User: The target is cofilin from Basidiomycota: MYRLDRKSKYIIYAISDDSKEIVVEKVSEAQSYDDFLEDLPSGSCRYAVYDFEYCAEETEGKRNKLCFFTWSPDDAKIKNKMVYAASKRALREALVGIALEIQGTDASEVAYQTVLEKALKR

The starting nanobody, numbered sequentially along its chain: EVQLVESGGGLVQPGGSLRLSCAASGGNMLWSENGWFRQAPGKEREFVAAIYGGKRMNAYADSVKGRFTISADNSKNTAYLQMNSLKPEDTAVYYCAKNHSERDVDWGQGTLVTVSS

Here is the predicted structure of the unmutated complex.
Amino acid sequence: MYRLDRKSKYIIYAISDDSKEIVVEKVSEAQSYDDFLEDLPSGSCRYAVYDFEYCAEETEGKRNKLCFFTWSPDDAKIKNKMVYAASKRALREALVGIALEIQGTDASEVAYQTVLEKALKR
Amino acid sequence: EVQLVESGGGLVQPGGSLRLSCAASGGNMLWSENGWFRQAPGKEREFVAAIYGGKRMNAYADSVKGRFTISADNSKNTAYLQMNSLKPEDTAVYYCAKNHSERDVDWGQGTLVTVSS
Repeated sequence: MYRLDRKSKYIIYAISDDSKEIVVEKVSEAQSYDDFLEDLPSGSCRYAVYDFEYCAEETEGKRNKLCFFTWSPDDAKIKNKMVYAASKRALREALVGIALEIQGTDASEVAYQTVLEKALKR
Repeated sequence: EVQLVESGGGLVQPGGSLRLSCAASGGNMLWSENGWFRQAPGKEREFVAAIYGGKRMNAYADSVKGRFTISADNSKNTAYLQMNSLKPEDTAVYYCAKNHSERDVDWGQGTLVTVSS
């Protein structure tokens, strides 16, 4: 199972067309959160791991939290949603160091400010 | 807490039929995806069928289309899988699954279906 290394910022996972395995769809070094959001498709589910960088206060250094995303857009087909929901635990248990779990069905639930607020509360 | 109890599995000859039931307690079928997965010996669990609680949407694995029918009765909080024209390849433990708002899936304990002459 692929994990983030020093060169990558995020990984996008998909379930194979035959629904039998979770595969890495993309590994990206792009630093912009907007680039990550562009990789979450409409109409189709994904998982992701994102190395979320933030500052708690102006005078503090930057912090990072590994975020695990379950992207399940409302317009995805029922089989796609059900298969991703059923497979989530297997992937999540293989990932080490996850500090936040984010479930998104629309853009507002995965928006930068939404994730930032969750990162700051913890 | 949601508990799912499957029933209706058993031994049946090829070409036969079975109806599986999944009774849910502590939850509500109306606003969640409900479905069936199966696992044959030595194989990974696979999707069989799903229905959204209001019966607006359903889906089937290609291997069971035309032979299996999923339904739900929300007044009884129960989902059903009618399995017709059964084949030896349908032999598996069948698991009921309930997914609410893309959270973790609740699973039943499984019911064994054996298709053998």

Advisor: Every structure and outcome here is a computed prediction, with no experimental confirmation.

User: Does A59->P improve binding to the target?

Advisor: No, it is a large predicted regression. A59 in CDR2 rests against target K79, and with proline the binder cannot be placed confidently. Proline restricts the backbone and removes an amide hydrogen, which may distort this stretch.

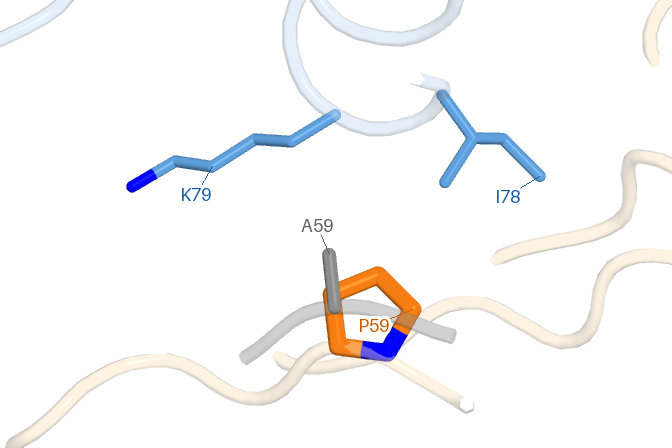
A59->P beside target I78 and K79, with the old side chain gray, the new one orange and target residues blue. Each close-up shows one of several predicted models, with close polar atoms joined by dashes; only those that persist from model to model count as bonds in the text.

User: How does E33->V + A59->G + E102->F affect the bound state?

Advisor: It is predicted to be destabilised. The original residues touch target I78, K79 and S72 respectively, while the variant has no reliable placement. No single replacement can be blamed.

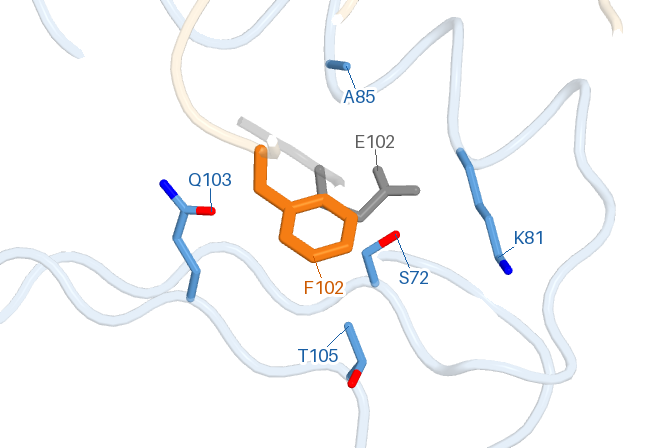
E102->F with target S72, K81, A85, Q103 and T105.

User: I only have budget for variants that improve binding. Does V105->A qualify?

Advisor: It doesn't; predicted binding falls sharply. V105 in CDR3 sits against target A85, and the complex becomes uncertain with alanine. The shorter side chain probably leaves that nonpolar spot poorly covered.

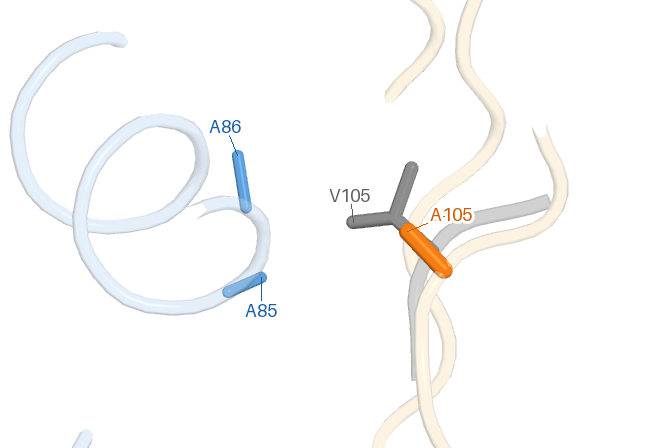
V105->A laid onto the earlier pose, near target A85 and A86.

User: Quick check on M57->G: gain, loss, or wash?

Advisor: A large predicted gain, and this becomes the reference. M57 in CDR2 only grazes target I78, and glycine makes no lasting contact. Elsewhere, binder H100 gains a backbone hydrogen bond to target Q103. The benefit may be indirect, with less bulk or a freer backbone letting the binder settle differently.

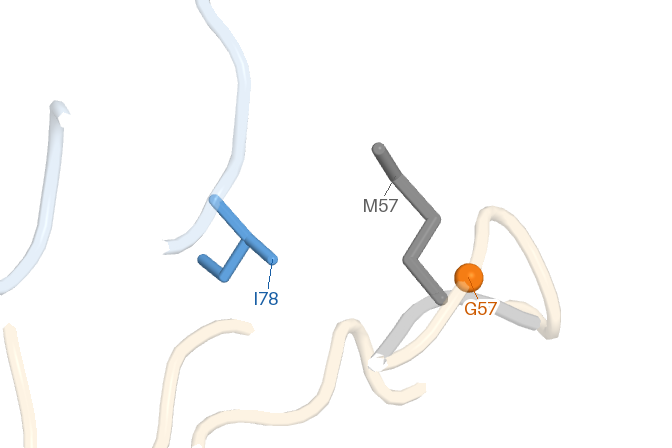
M57->G beside target I78.

User: Is this binder improved by N34->E + H100->T + R103->K?

Advisor: It appears not; modelled binding worsens greatly. Position 34 still just brushes target M82. Binder K103 gains a backbone hydrogen bond to target Q103, but positions 100 and 101 lose theirs, and binder N99 leaves M82. Those losses may outweigh the gain.

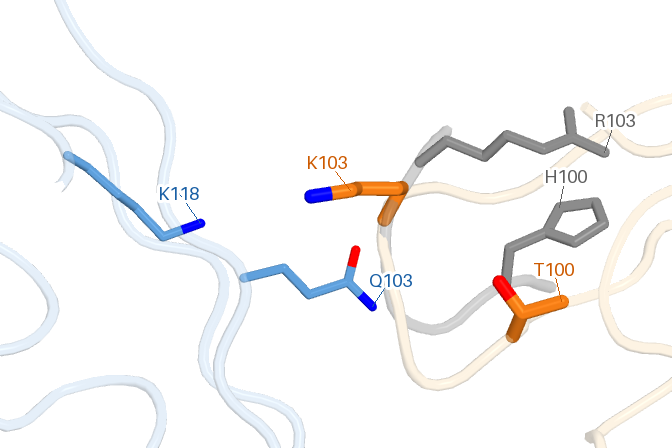
R103->K + H100->T with target Q103 and K118.

User: Does N34->M represent an improvement?

Advisor: No, a predicted regression. Methionine in this CDR1 position skims target M82 just as asparagine does, while binder H100 loses its bond to target Q103. The longer nonpolar chain seems to buy no packing.

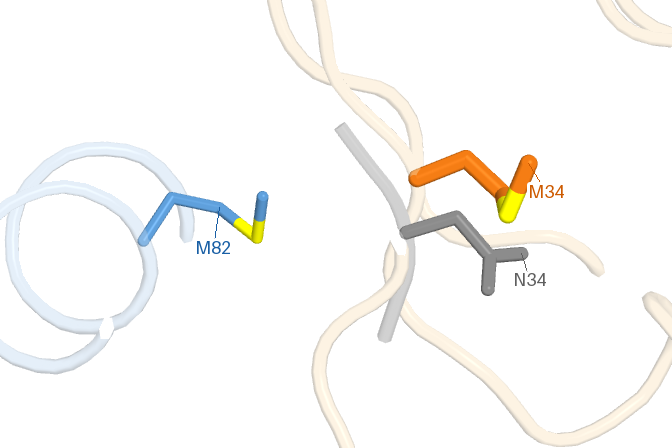
N34->M beside target M82.

User: How would you characterise the impact of N99->L + R103->L + D104->E?

Advisor: The modelled bound state is destabilised. Binder L103 spreads over target T70, S72, Q103 and T105, but position 99 lets go of target A85. Binder E104 keeps the salt bridge to target K88 and bonds to Q103, yet lacks aspartate's bridge to R89. Binder H100 and S101 also lose their backbone bonds, so the new packing apparently fails to compensate.

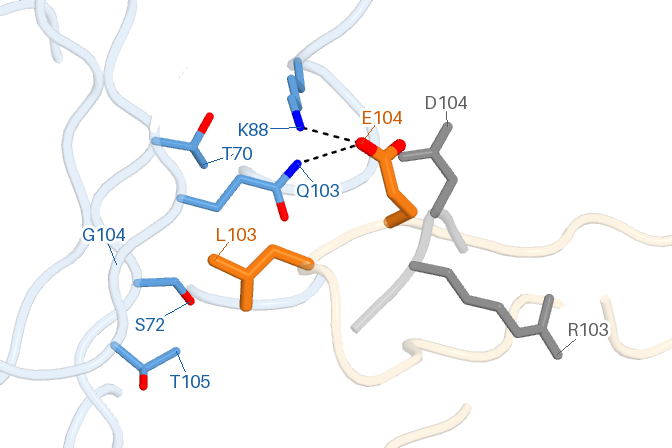
R103->L + D104->E, the old binder laid onto the new pose, with target T70, S72, K88, Q103 and T105.

User: Does N34->M + Y52->N + V105->L earn a place in my budget?

Advisor: It doesn't; predicted binding is about flat, so the reference stays. Binder L105 reaches target M82 and A86 as well as A85. However, N52 gives up tyrosine's contacts with target I78 and K81, and binder H100 loses its backbone bond. Gains and losses may cancel.

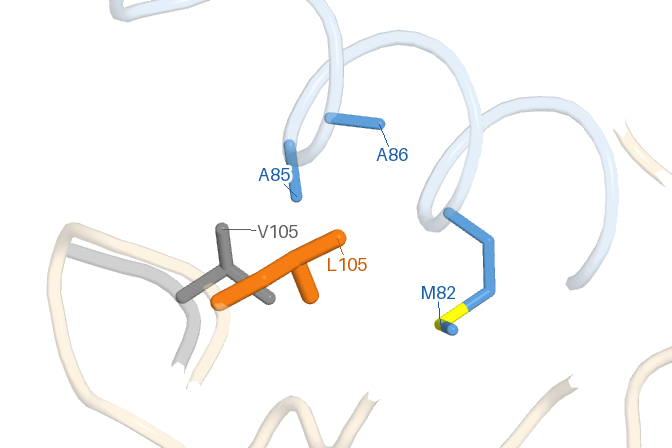
V105->L with target M82, A85 and A86.

User: N34->V: gain, loss, or wash?

Advisor: A large predicted loss. Binder N34 hardly meets target M82, yet valine leaves no dependable pose. Since methionine alone also hurts, asparagine may matter to the binder's own structure.

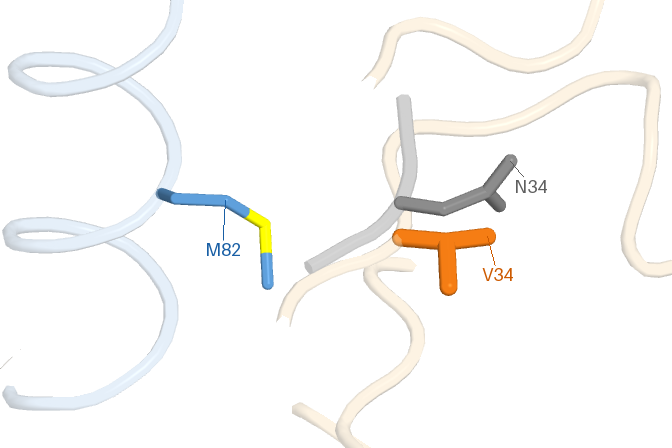
N34->V beside target M82.

User: Is the binder improved by N99->I?

Advisor: It appears not; computed binding is much worse. N99 in CDR3 lies against target M82 and A85, and the variant cannot be positioned reliably. A branched, nonpolar side chain may fit this spot poorly despite its nonpolar neighbours.

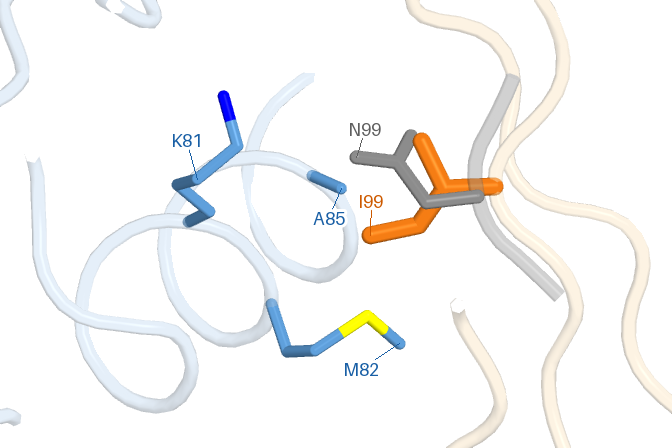
N99->I laid onto the earlier pose, near target K81, M82 and A85.

User: Does Y52->A + E102->Y + R103->L improve binding?

Advisor: Yes, a predicted improvement, and the new reference. Binder E102 and R103 only graze target Q103. In their place, Y102 lies against target Q103, T105 and E109, hydrogen bonding to E109, while L103 meets target S72, K81, Y84 and A85 and makes a backbone bond to K88. Binder A52 keeps target I78 but loses K81.

Broader CDR3 packing plausibly outweighs the lost backbone bonds of binder H100 and S101, and the approach of binder R56 to the like-charged target K81. This step cannot separate the three replacements.

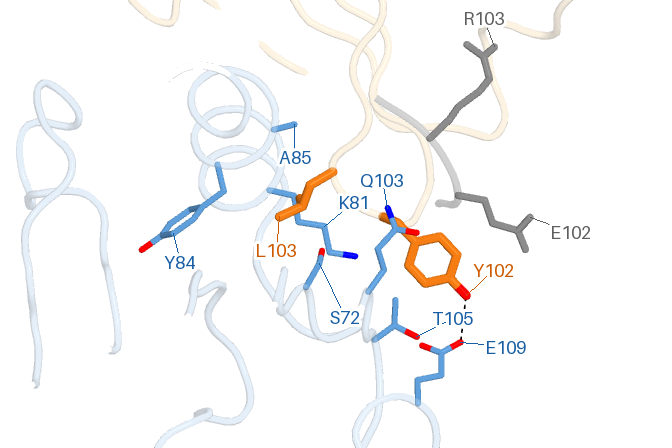
R103->L + E102->Y, the old binder laid onto the new pose, with target S72, K81, Y84, A85, Q103, T105 and E109.

User: What does G35->F do to the bound state?

Advisor: It strongly destabilises it in the prediction. G35 in CDR1 lies just within reach of target M82, and phenylalanine yields no trustworthy pose. There is probably no room for a ring.

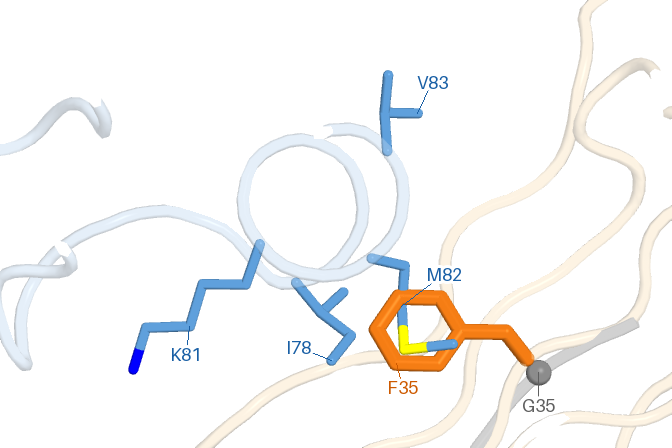
G35->F laid onto the earlier pose, near target I78, K81, M82 and V83.

User: Does G35->F + Y102->H + V105->S qualify for my budget?

Advisor: It doesn't; expected binding drops steeply. The step replaces the tyrosine bonded to target E109 and the valine on target A85, and the placement becomes uncertain. G35->F is damaging enough alone that little can be learned about the other two.

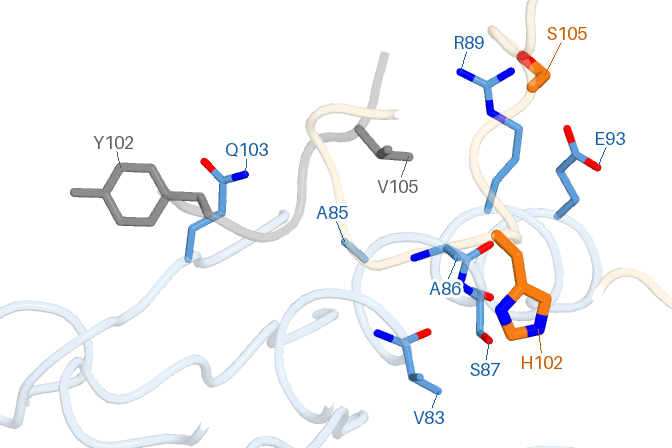
Y102->H + V105->S laid onto the earlier pose, with target residues including A85, A86, R89 and Q103.

User: Quick check on G35->V + A50->G + S101->T: gain, loss, or wash?

Advisor: A large computed loss, with no settled pose. In the reference, G35 brushes target M82, A50 rests on target I78, and S101 has no stable partner. Crowding at 35 would fit the phenylalanine result, though removing the methyl at 50 could also cost packing.

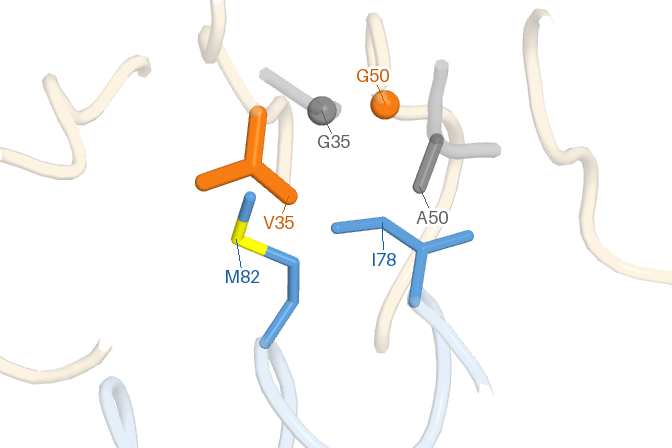
G35->V + A50->G with target I78 and M82.

User: Is the binder improved by R56->K + A97->V + Y102->G?

Advisor: It appears not; predicted binding worsens. Binder K56 avoids the like charge of target K81, and V97 presses on target M82. However, the tyrosine's contacts vanish, binder G102 and S101 form backbone bonds to target S72, and L103 shifts from target S72, K81 and Y84 to T70 and Q103. Losing the ring may be the cost, but it isn't tested alone.

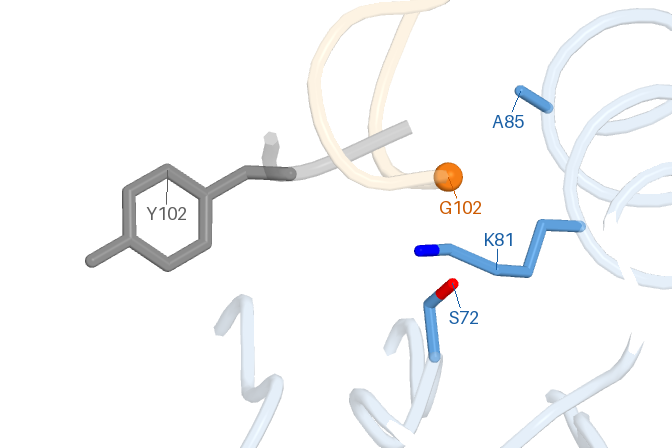
Y102->G, the old binder laid onto the new pose, with target S72, K81 and A85.

User: Does H100->N represent an improvement?

Advisor: Yes, a predicted improvement, and it becomes the reference. Neither residue holds a steady contact with the target. Binder L103 gains target T70, Q103 and T105, while Y102 releases target T105 and E109, hydrogen bond included. The smaller residue probably acts by reshaping CDR3.

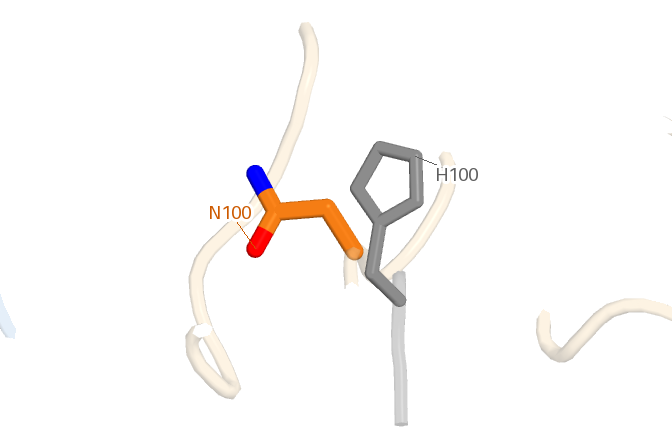
H100->N, with no target residue close enough to be drawn.

User: How does V105->L on its own affect the bound state?

Advisor: It is essentially unaltered in the prediction, so the reference stays. Leucine adds target M82 to valine's A85 and A86, but binder N99 loses M82. Binder D104 gains a salt bridge to target R89 while ceasing to lean on K88. This looks like an even trade.

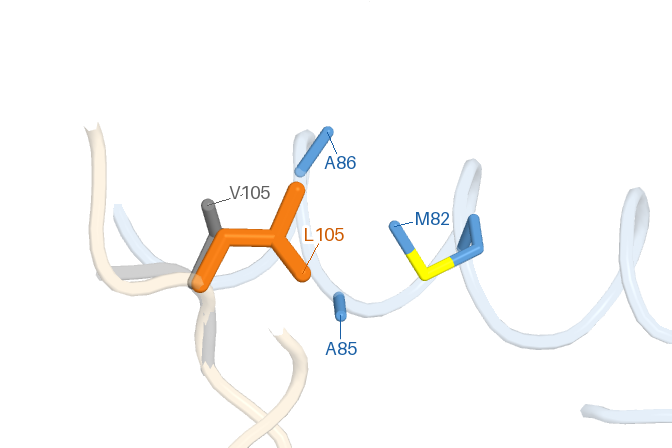
V105->L beside target M82, A85 and A86.

User: Which design comes out best, and what does this target want from a binder?

Advisor: The best carries Y52->A + M57->G + H100->N + E102->Y + R103->L. It has a confidently modelled interface and is predicted to bind far better than the start: EVQLVESGGGLVQPGGSLRLSCAASGGNMLWSENGWFRQAPGKEREFVAAIAGGKRGNAYADSVKGRFTISADNSKNTAYLQMNSLKPEDTAVYYCAKNNSYLDVDWGQGTLVTVSS

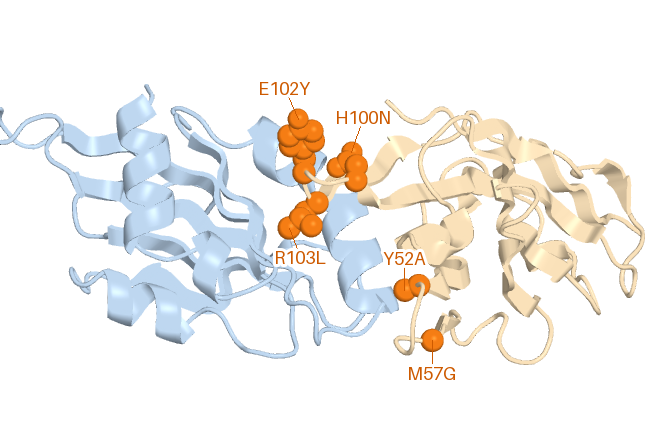
The whole final complex, target pale blue and binder pale orange, with side chains that differ from the start as orange spheres.

The predictions favor mostly nonpolar cover for the target's helical face from I78 to A86. Binder framework aromatics F37, F47 and W107, which these steps leave untested, lie on target K79, M82, V83 and A86. Small binder residues A50, A52 and A59 meet target I78 and K79, and binder E33 forms a salt bridge with target K81.

In CDR3, they favor N99 on target M82, valine or leucine at 105 on target A85 and A86, and D104 beside target K88. Aromatic Y102 and nonpolar L103, introduced together with A52, extend the interface across target T70, S72, Q103 and T105. Binder G57 and N100 help without steady contacts of their own.

They disfavor bulk at binder position 35, proline at 59, alanine at 105, isoleucine at 99, and methionine or valine at 34. A new contact is worth judging together with those it displaces elsewhere in the loop.